The target is an NAD(P)H-dependent oxidoreductase from Heyndrickxia.

Target sequence: MSKVLVVKAHPFSEEYSRTMKVTNVFLKSYREHHPDDEIEEINLYDITIPEIDRDLLEAWNKLKQKVPFYSLSIEQQHKVTLFDSFTASFLEKDKVVIANPLWNLSVPTRLKAWIDTITVAGKTFKYTDQGSVGLVEGKKSTAHSIKRKCLQRQ

Starting nanobody, numbered sequentially along the chain: EVQLVESGGGVVQPGRSLRLSCAASGFPISTYAMHWVRQAPGKGLEWIGNINLLLNTKYNPSLKSLVTISRDDSTNTLYLQMNSLRAEDTAIYYCARNPLLSLDTHDDFDSWGKGTLVTVSS

Here is the predicted structure of the unmutated complex.
Amino acid sequence: MSKVLVVKAHPFSEEYSRTMKVTNVFLKSYREHHPDDEIEEINLYDITIPEIDRDLLEAWNKLKQKVPFYSLSIEQQHKVTLFDSFTASFLEKDKVVIANPLWNLSVPTRLKAWIDTITVAGKTFKYTDQGSVGLVEGKKSTAHSIKRKCLQRQ
Amino acid sequence: EVQLVESGGGVVQPGRSLRLSCAASGFPISTYAMHWVRQAPGKGLEWIGNINLLLNTKYNPSLKSLVTISRDDSTNTLYLQMNSLRAEDTAIYYCARNPLLSLDTHDDFDSWGKGTLVTVSS
Repeated sequence: MSKVLVVKAHPFSEEYSRTMKVTNVFLKSYREHHPDDEIEEINLYDITIPEIDRDLLEAWNKLKQKVPFYSLSIEQQHKVTLFDSFTASFLEKDKVVIANPLWNLSVPTRLKAWIDTITVAGKTFKYTDQGSVGLVEGKKSTAHSIKRKCLQRQ
Repeated sequence: EVQLVESGGGVVQPGRSLRLSCAASGFPISTYAMHWVRQAPGKGLEWIGNINLLLNTKYNPSLKSLVTISRDDSTNTLYLQMNSLRAEDTAIYYCARNPLLSLDTHDDFDSWGKGTLVTVSS
């Protein structure tokens, strides 16, 4: 049994999106071949995705200096918690499927923001780019290391 | 002030469905993980499930096929949908808020509602 995260990076439903149609076909086939696997889905256009902004950087700097979490401003507490929730979600999974548009544009902004929550500090994973759908397999053991290395950019 | 107010309880016949609501005030419900917990008469607390900041849900394995948790951020409301109700589902149902930065799912809630009574009776 594997735990699978599906990251949807498209604002439209399958009614209006080839990416989402392809993703749903892929997931149907995946479930038929791996009926015991747990699949969790997030659509980056349905949720708030943290960006590394001034509040978050200040919060992380204070935490590095051993300031207690609950003494941070409430806004900083929320941003750290949200950022950590994305990191924890990724690290508890065995496989990641990324569904992004087929356009010749760069990585969608929200997907880049999600990648920032998981790839800081050099986490290694494999990415198979099959147009709009990719499968990423990663190691689970480095959540705190990833976050601390992100905070050390100075 | 943080408040959680459950509603939607009452007497219901076995086999029927029921949706409970938890109206939150004093905080945006989207910024905390939220839980449903119940207590049957004379029993301890039983965790039903939660919904996290990413809208992912986890459920007590014994209830997984019978319940659905959802959240409406525009009305700041948490929901519990219960299906195929049985007499053993008779309980007081509470919603509860998880503390921030809890990556470990220990049941250490910082706010609770007063509960809503559900009685499943023929």

All structures and binding outcomes here were computed from models of the complex, not measured.

The first design changed binder Leu54 to Trp in CDR2, where the leucine rested against target helix residues Ser85 and Phe86. Scored against the target, the variant showed a predicted loss in affinity, and the starting design remained the running best. It could not be placed reliably, perhaps because the indole fitted poorly where leucine had sat.

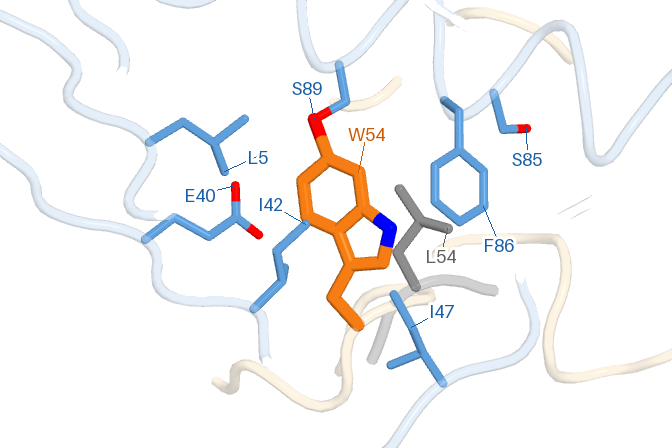
Leu54 to Trp near target Ser85 and Phe86, with the old side chain gray, the new one orange and target residues blue. Dashes in these pictures mark polar contacts in a single prediction; a bond that most other predictions lack is treated as absent in the text.

Next came Asn56 to Asp, at a CDR2 position that only grazed target Glu40, Glu41, Ile42 and Ser89. The substitution was predicted to make the binder looser than the running best. No dependable pose emerged, but repulsion between the new carboxylate and the nearby glutamates was a plausible cause.

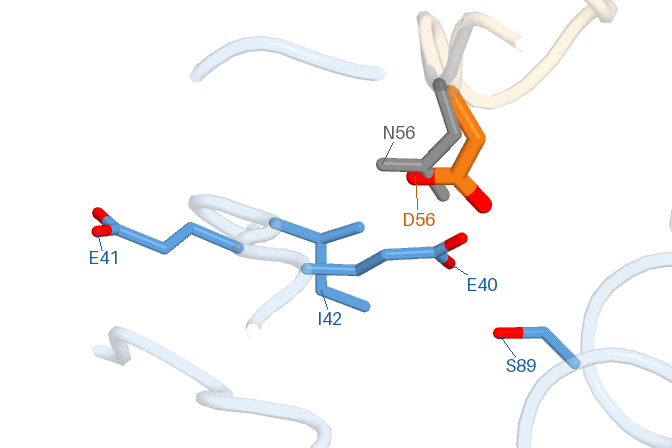
Asn56 to Asp, laid onto the earlier pose beside target Glu40, Glu41, Ile42 and Ser89.

In CDR3, Leu101 to Gly removed a side chain that lay against target Phe69. Following this substitution, the modelled complex showed greatly improved binding, and the design became the running best. The Gly101 backbone hydrogen-bonded to target Thr81, while binder Tyr32 lost contact with target His78. Glycine's small size and flexibility probably let the loop bring its backbone up to the helix.

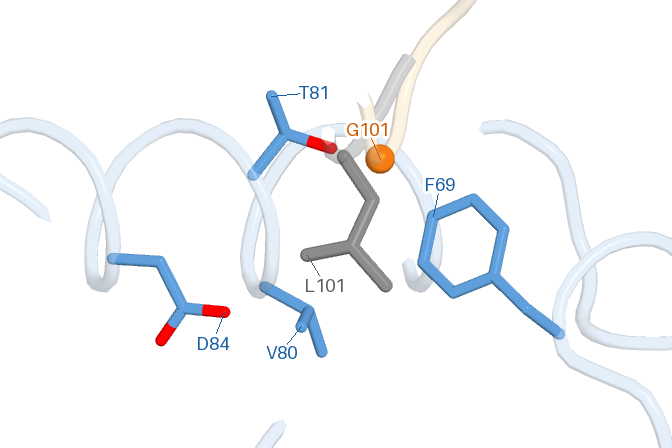
Leu101 to Gly, with target Phe69, Val80, Thr81 and Asp84.

With Gly101 carried forward, Leu53 to Ile altered a CDR2 residue touching target Leu82. This mutant looked like a large step backward in the predictions. Its placement was uncertain, but since the two side chains are isomers, shape presumably mattered more than hydrophobicity: isoleucine branches closer to the backbone.

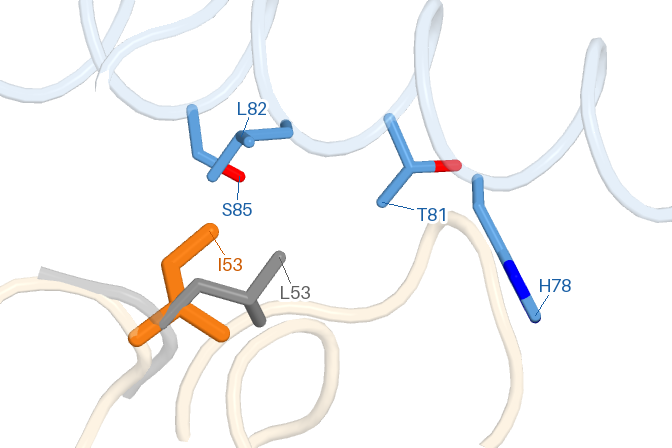
Leu53 to Ile, with target His78, Thr81, Leu82 and Ser85.

Leu55 to Met changed the CDR2 residue that leaned on Ile47 in a target loop. The computed result was a large loss in affinity. No convincing complex was obtained, so the reason was unclear, though a flexible methionine can cost more to hold in place than leucine.

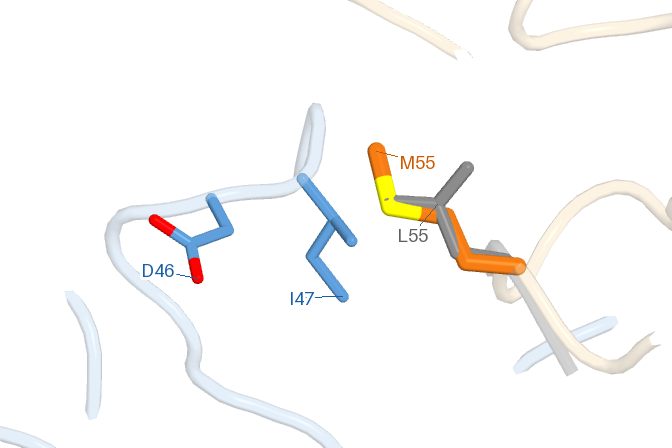
Leu55 to Met beside target Asp46 and Ile47.

Asn56 to Tyr replaced a binder side chain that, in the running best, touched target Glu40 and hydrogen-bonded to it. The substitution was expected to give a much looser binder. The model found no settled pose, and the ring may have been too bulky beside this target strand.

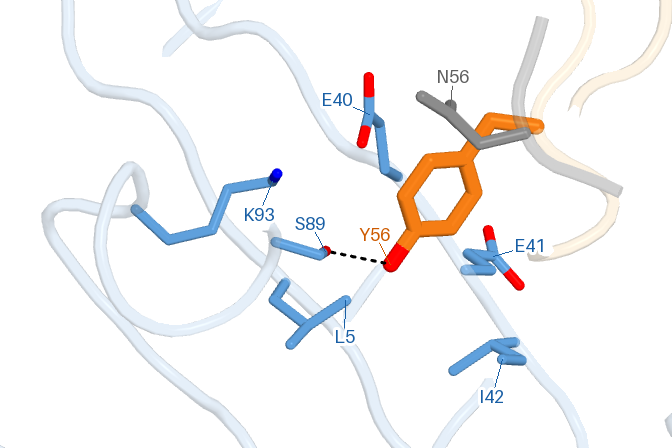
Asn56 to Tyr near target Glu40, Glu41, Ile42 and Ser89.

In CDR1, Thr31 to Ser took a methyl group from a residue contacting target His78. Afterward, the complex showed essentially unchanged predicted binding, and the running best kept threonine. Serine still reached His78, suggesting that the methyl contributed little.

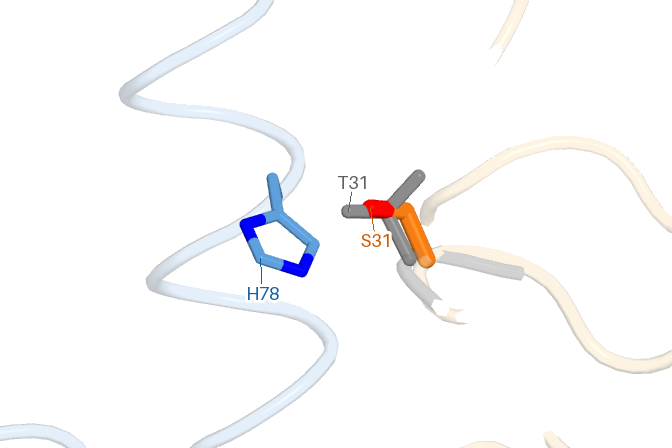
Thr31 to Ser beside target His78.

Leu100 to Ile involved a CDR3 residue nestled among target Phe69, Ile74, Gln77, His78 and Thr81, with a backbone hydrogen bond to Tyr70. As modelled, the mutant looked like a step backward. Isoleucine kept the hydrogen bond but lost Ile74 and Thr81, although binder Tyr32 regained target His78. Leucine's shape apparently filled this site more completely.

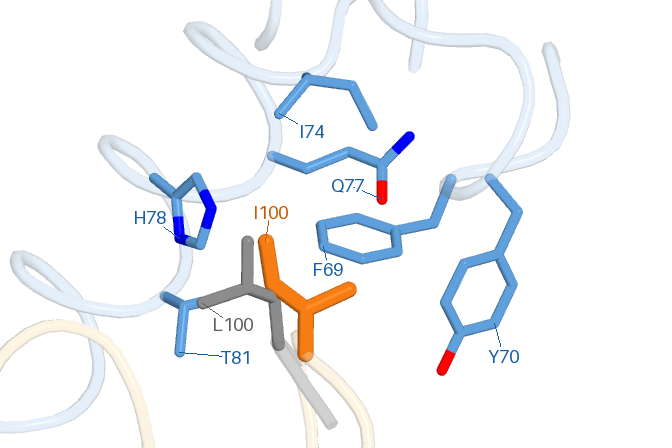
Leu100 to Ile among target Phe69, Tyr70, Ile74, Gln77, His78 and Thr81.

Another design combined Leu100 to Tyr, in that same site, with Gly101 to Ala, where the binder backbone bonded to target Thr81. Assessed against the target, it showed a large predicted loss in affinity. It had no trustworthy pose; the ring could have crowded the site or the alanine restricted the loop, and the effects could not be separated.

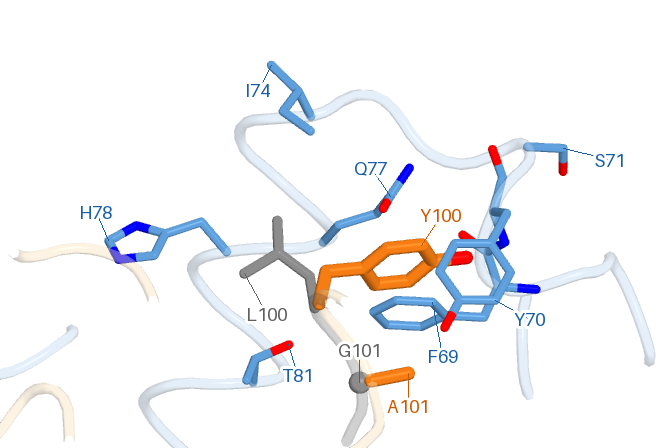
Leu100 to Tyr and Gly101 to Ala, laid onto the earlier pose near target Phe69, Tyr70 and Thr81.

Leu100 to Arg, made alone, put a charge where the binder's leucine met target Phe69, Ile74 and their neighbors. Relative to the running best, the binder was predicted to be far looser. Its contacts could not be assigned, but a long, charged side chain probably suited this partly nonpolar site poorly.

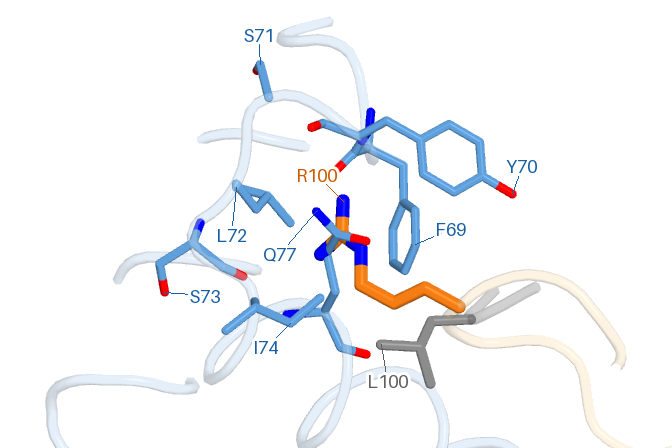
Leu100 to Arg, laid onto the earlier pose near target Phe69, Tyr70, Ile74 and Gln77.

Back in CDR2, Leu54 to Met altered the contact with target Ser85 and Phe86. Following this substitution, computed binding was severely impaired. No reliable arrangement emerged, and together with the tryptophan result this suggested that hydrophobicity without leucine's shape was not enough.

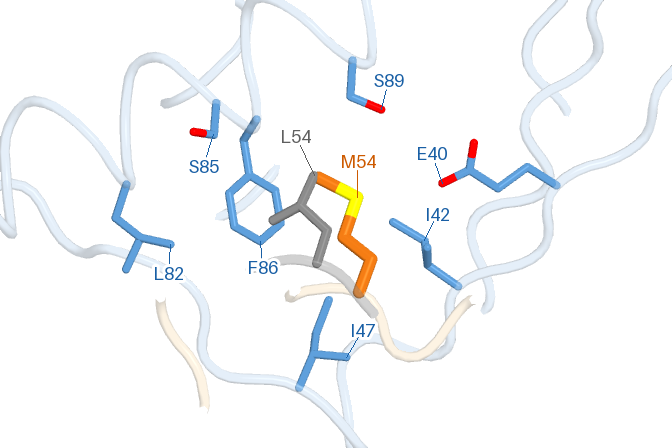
Leu54 to Met near target Ile47, Ser85 and Phe86.

Asn56 to Thr again replaced the binder's hydrogen-bonding partner for target Glu40. The mutant looked like an improvement in predicted binding and became the running best. Threonine sat against Glu40 without a hydrogen bond in this model, so the contacts did not explain the gain. A compact, neutral side chain may simply have fitted better.

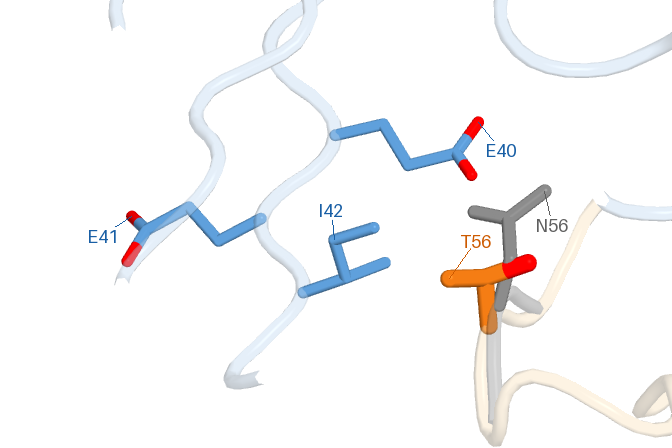
Asn56 to Thr beside target Glu40, Glu41 and Ile42.

On the binder carrying Thr56 and Gly101, Leu53 to Thr was paired with Leu103 to Glu. Leu53 had touched target Leu82, and Leu103, in CDR3, had touched target Asp84 and Ser85. The variant showed a large loss in computed affinity and could not be positioned with confidence. Reduced nonpolar contact with Leu82, repulsion from Asp84, or both could have been responsible.

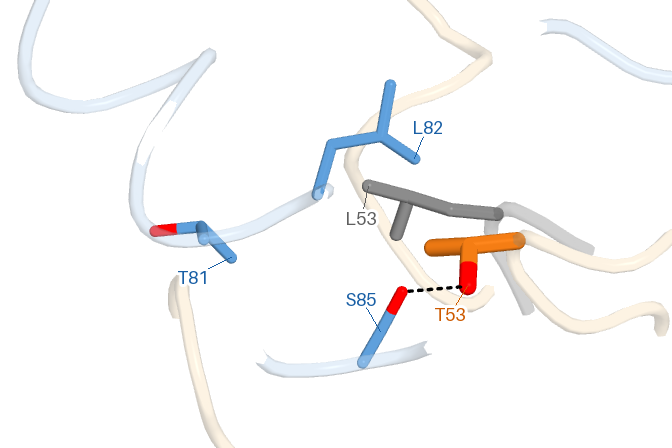
Leu53 to Thr, with target Thr81, Leu82 and Ser85.

Thr31 to Trp and Leu103 to Gly were made together, at binder positions facing target His78 and target Asp84 and Ser85, respectively. The pair was predicted to make a tighter binder, and both entered the running best. Trp31 spread across target Ile74, Glu75 and His78, Gly103 made no persistent contact, and binder Leu53 picked up target Thr81. The broad indole plausibly covered more of the helix, but neither substitution was tested alone.

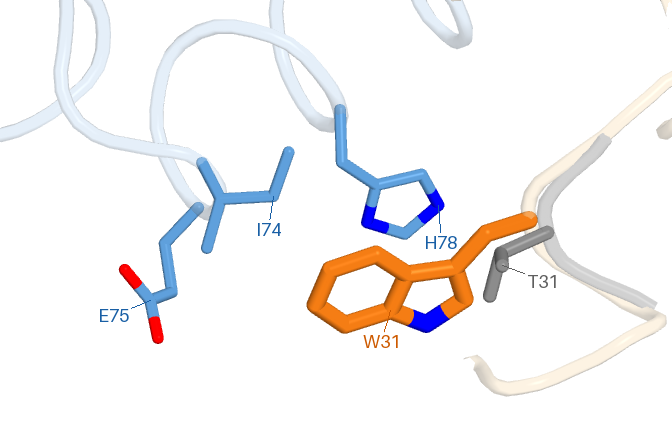
Thr31 to Trp, with target Ile74, Glu75 and His78.

Trp31 to Asn then replaced that ring, alongside Thr56 to His, where the binder's threonine now both touched and hydrogen-bonded to target Glu40. With these substitutions, the modelled complex showed impaired binding. Asn31 hydrogen-bonded to target His78 but did not reach Ile74 or Glu75, His56 kept the Glu40 interactions, and binder Leu53 lost target Thr81. The new bond may not have repaid the lost packing, although histidine could also have contributed.

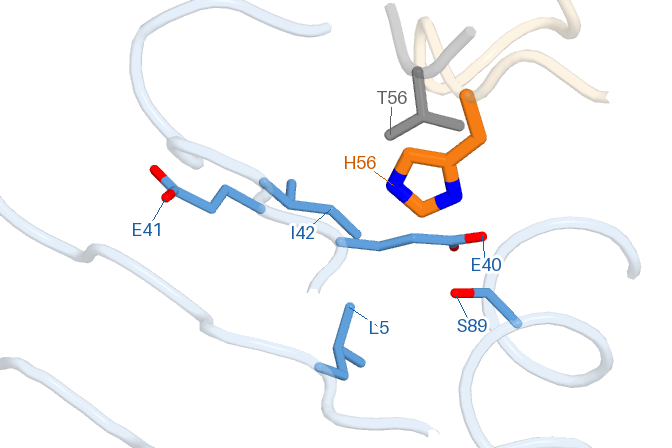
Thr56 to His near target Glu40, Glu41, Ile42 and Ser89.

Leu54 to Phe and Thr56 to Val changed the binder's contacts with target Ser85 and Phe86 and with target Glu40, respectively. In the predictions, this mutant looked like a major step backward. Phe54 touched Phe86 and Ser89, and Val56 met Glu40 without a hydrogen bond. Binder Leu53 also lost target Thr81 and Leu82, and binder Lys58 lost its salt bridge to target Glu92. One or both substitutions may have shifted CDR2 as a whole.

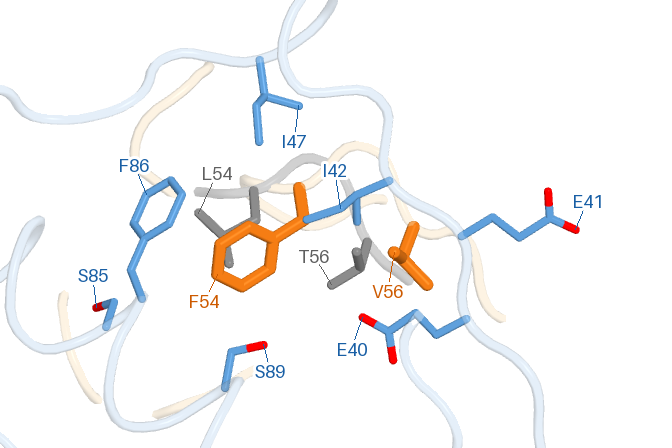
Leu54 to Phe and Thr56 to Val near target Glu40, Ser85, Phe86 and Ser89.

The best design overall carried Thr31 to Trp, Asn56 to Thr, Leu101 to Gly and Leu103 to Gly. Its predicted binding ranked far above that of the start, with moderate confidence in the modelled interface.

Its sequence: EVQLVESGGGVVQPGRSLRLSCAASGFPISWYAMHWVRQAPGKGLEWIGNINLLLTTKYNPSLKSLVTISRDDSTNTLYLQMNSLRAEDTAIYYCARNPLGSGDTHDDFDSWGKGTLVTVSS

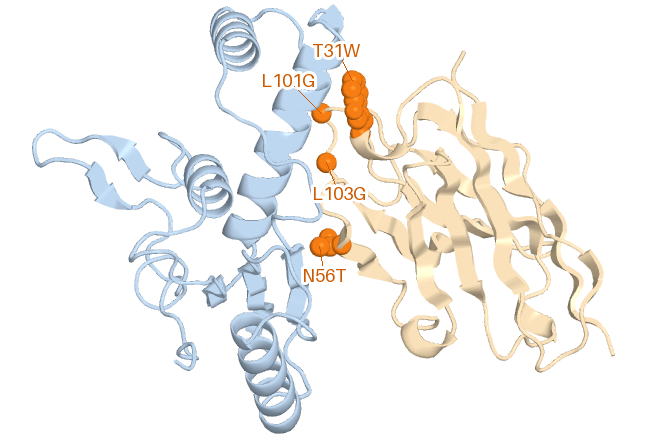
The final complex, with the target pale blue, the binder pale orange and side chains that differ from the start as orange spheres.

Against this target, the predictions favored a binder built around closely fitting leucines. Binder Leu100 occupied the site formed by target Phe69, Ile74, Gln77, His78 and Thr81, with its backbone bonded to Tyr70. In CDR2, Leu53 met target Thr81 and Leu82, Leu54 met Ser85 and Phe86, and Leu55 met Asp46 and Ile47.

Around these, the models preferred glycine at binder position 101, for a backbone hydrogen bond to target Thr81, and a small, neutral, polar threonine at 56 beside target Glu40, while binder Lys58 paired with target Glu92. A broad aromatic at 31 and glycine at 103 were favored as a pair. The predictions argued against an acidic residue or a large ring at 56, against arginine at 100, and against replacing the leucines at 53, 54, 55 and 100, where even conservative substitutions lowered predicted affinity.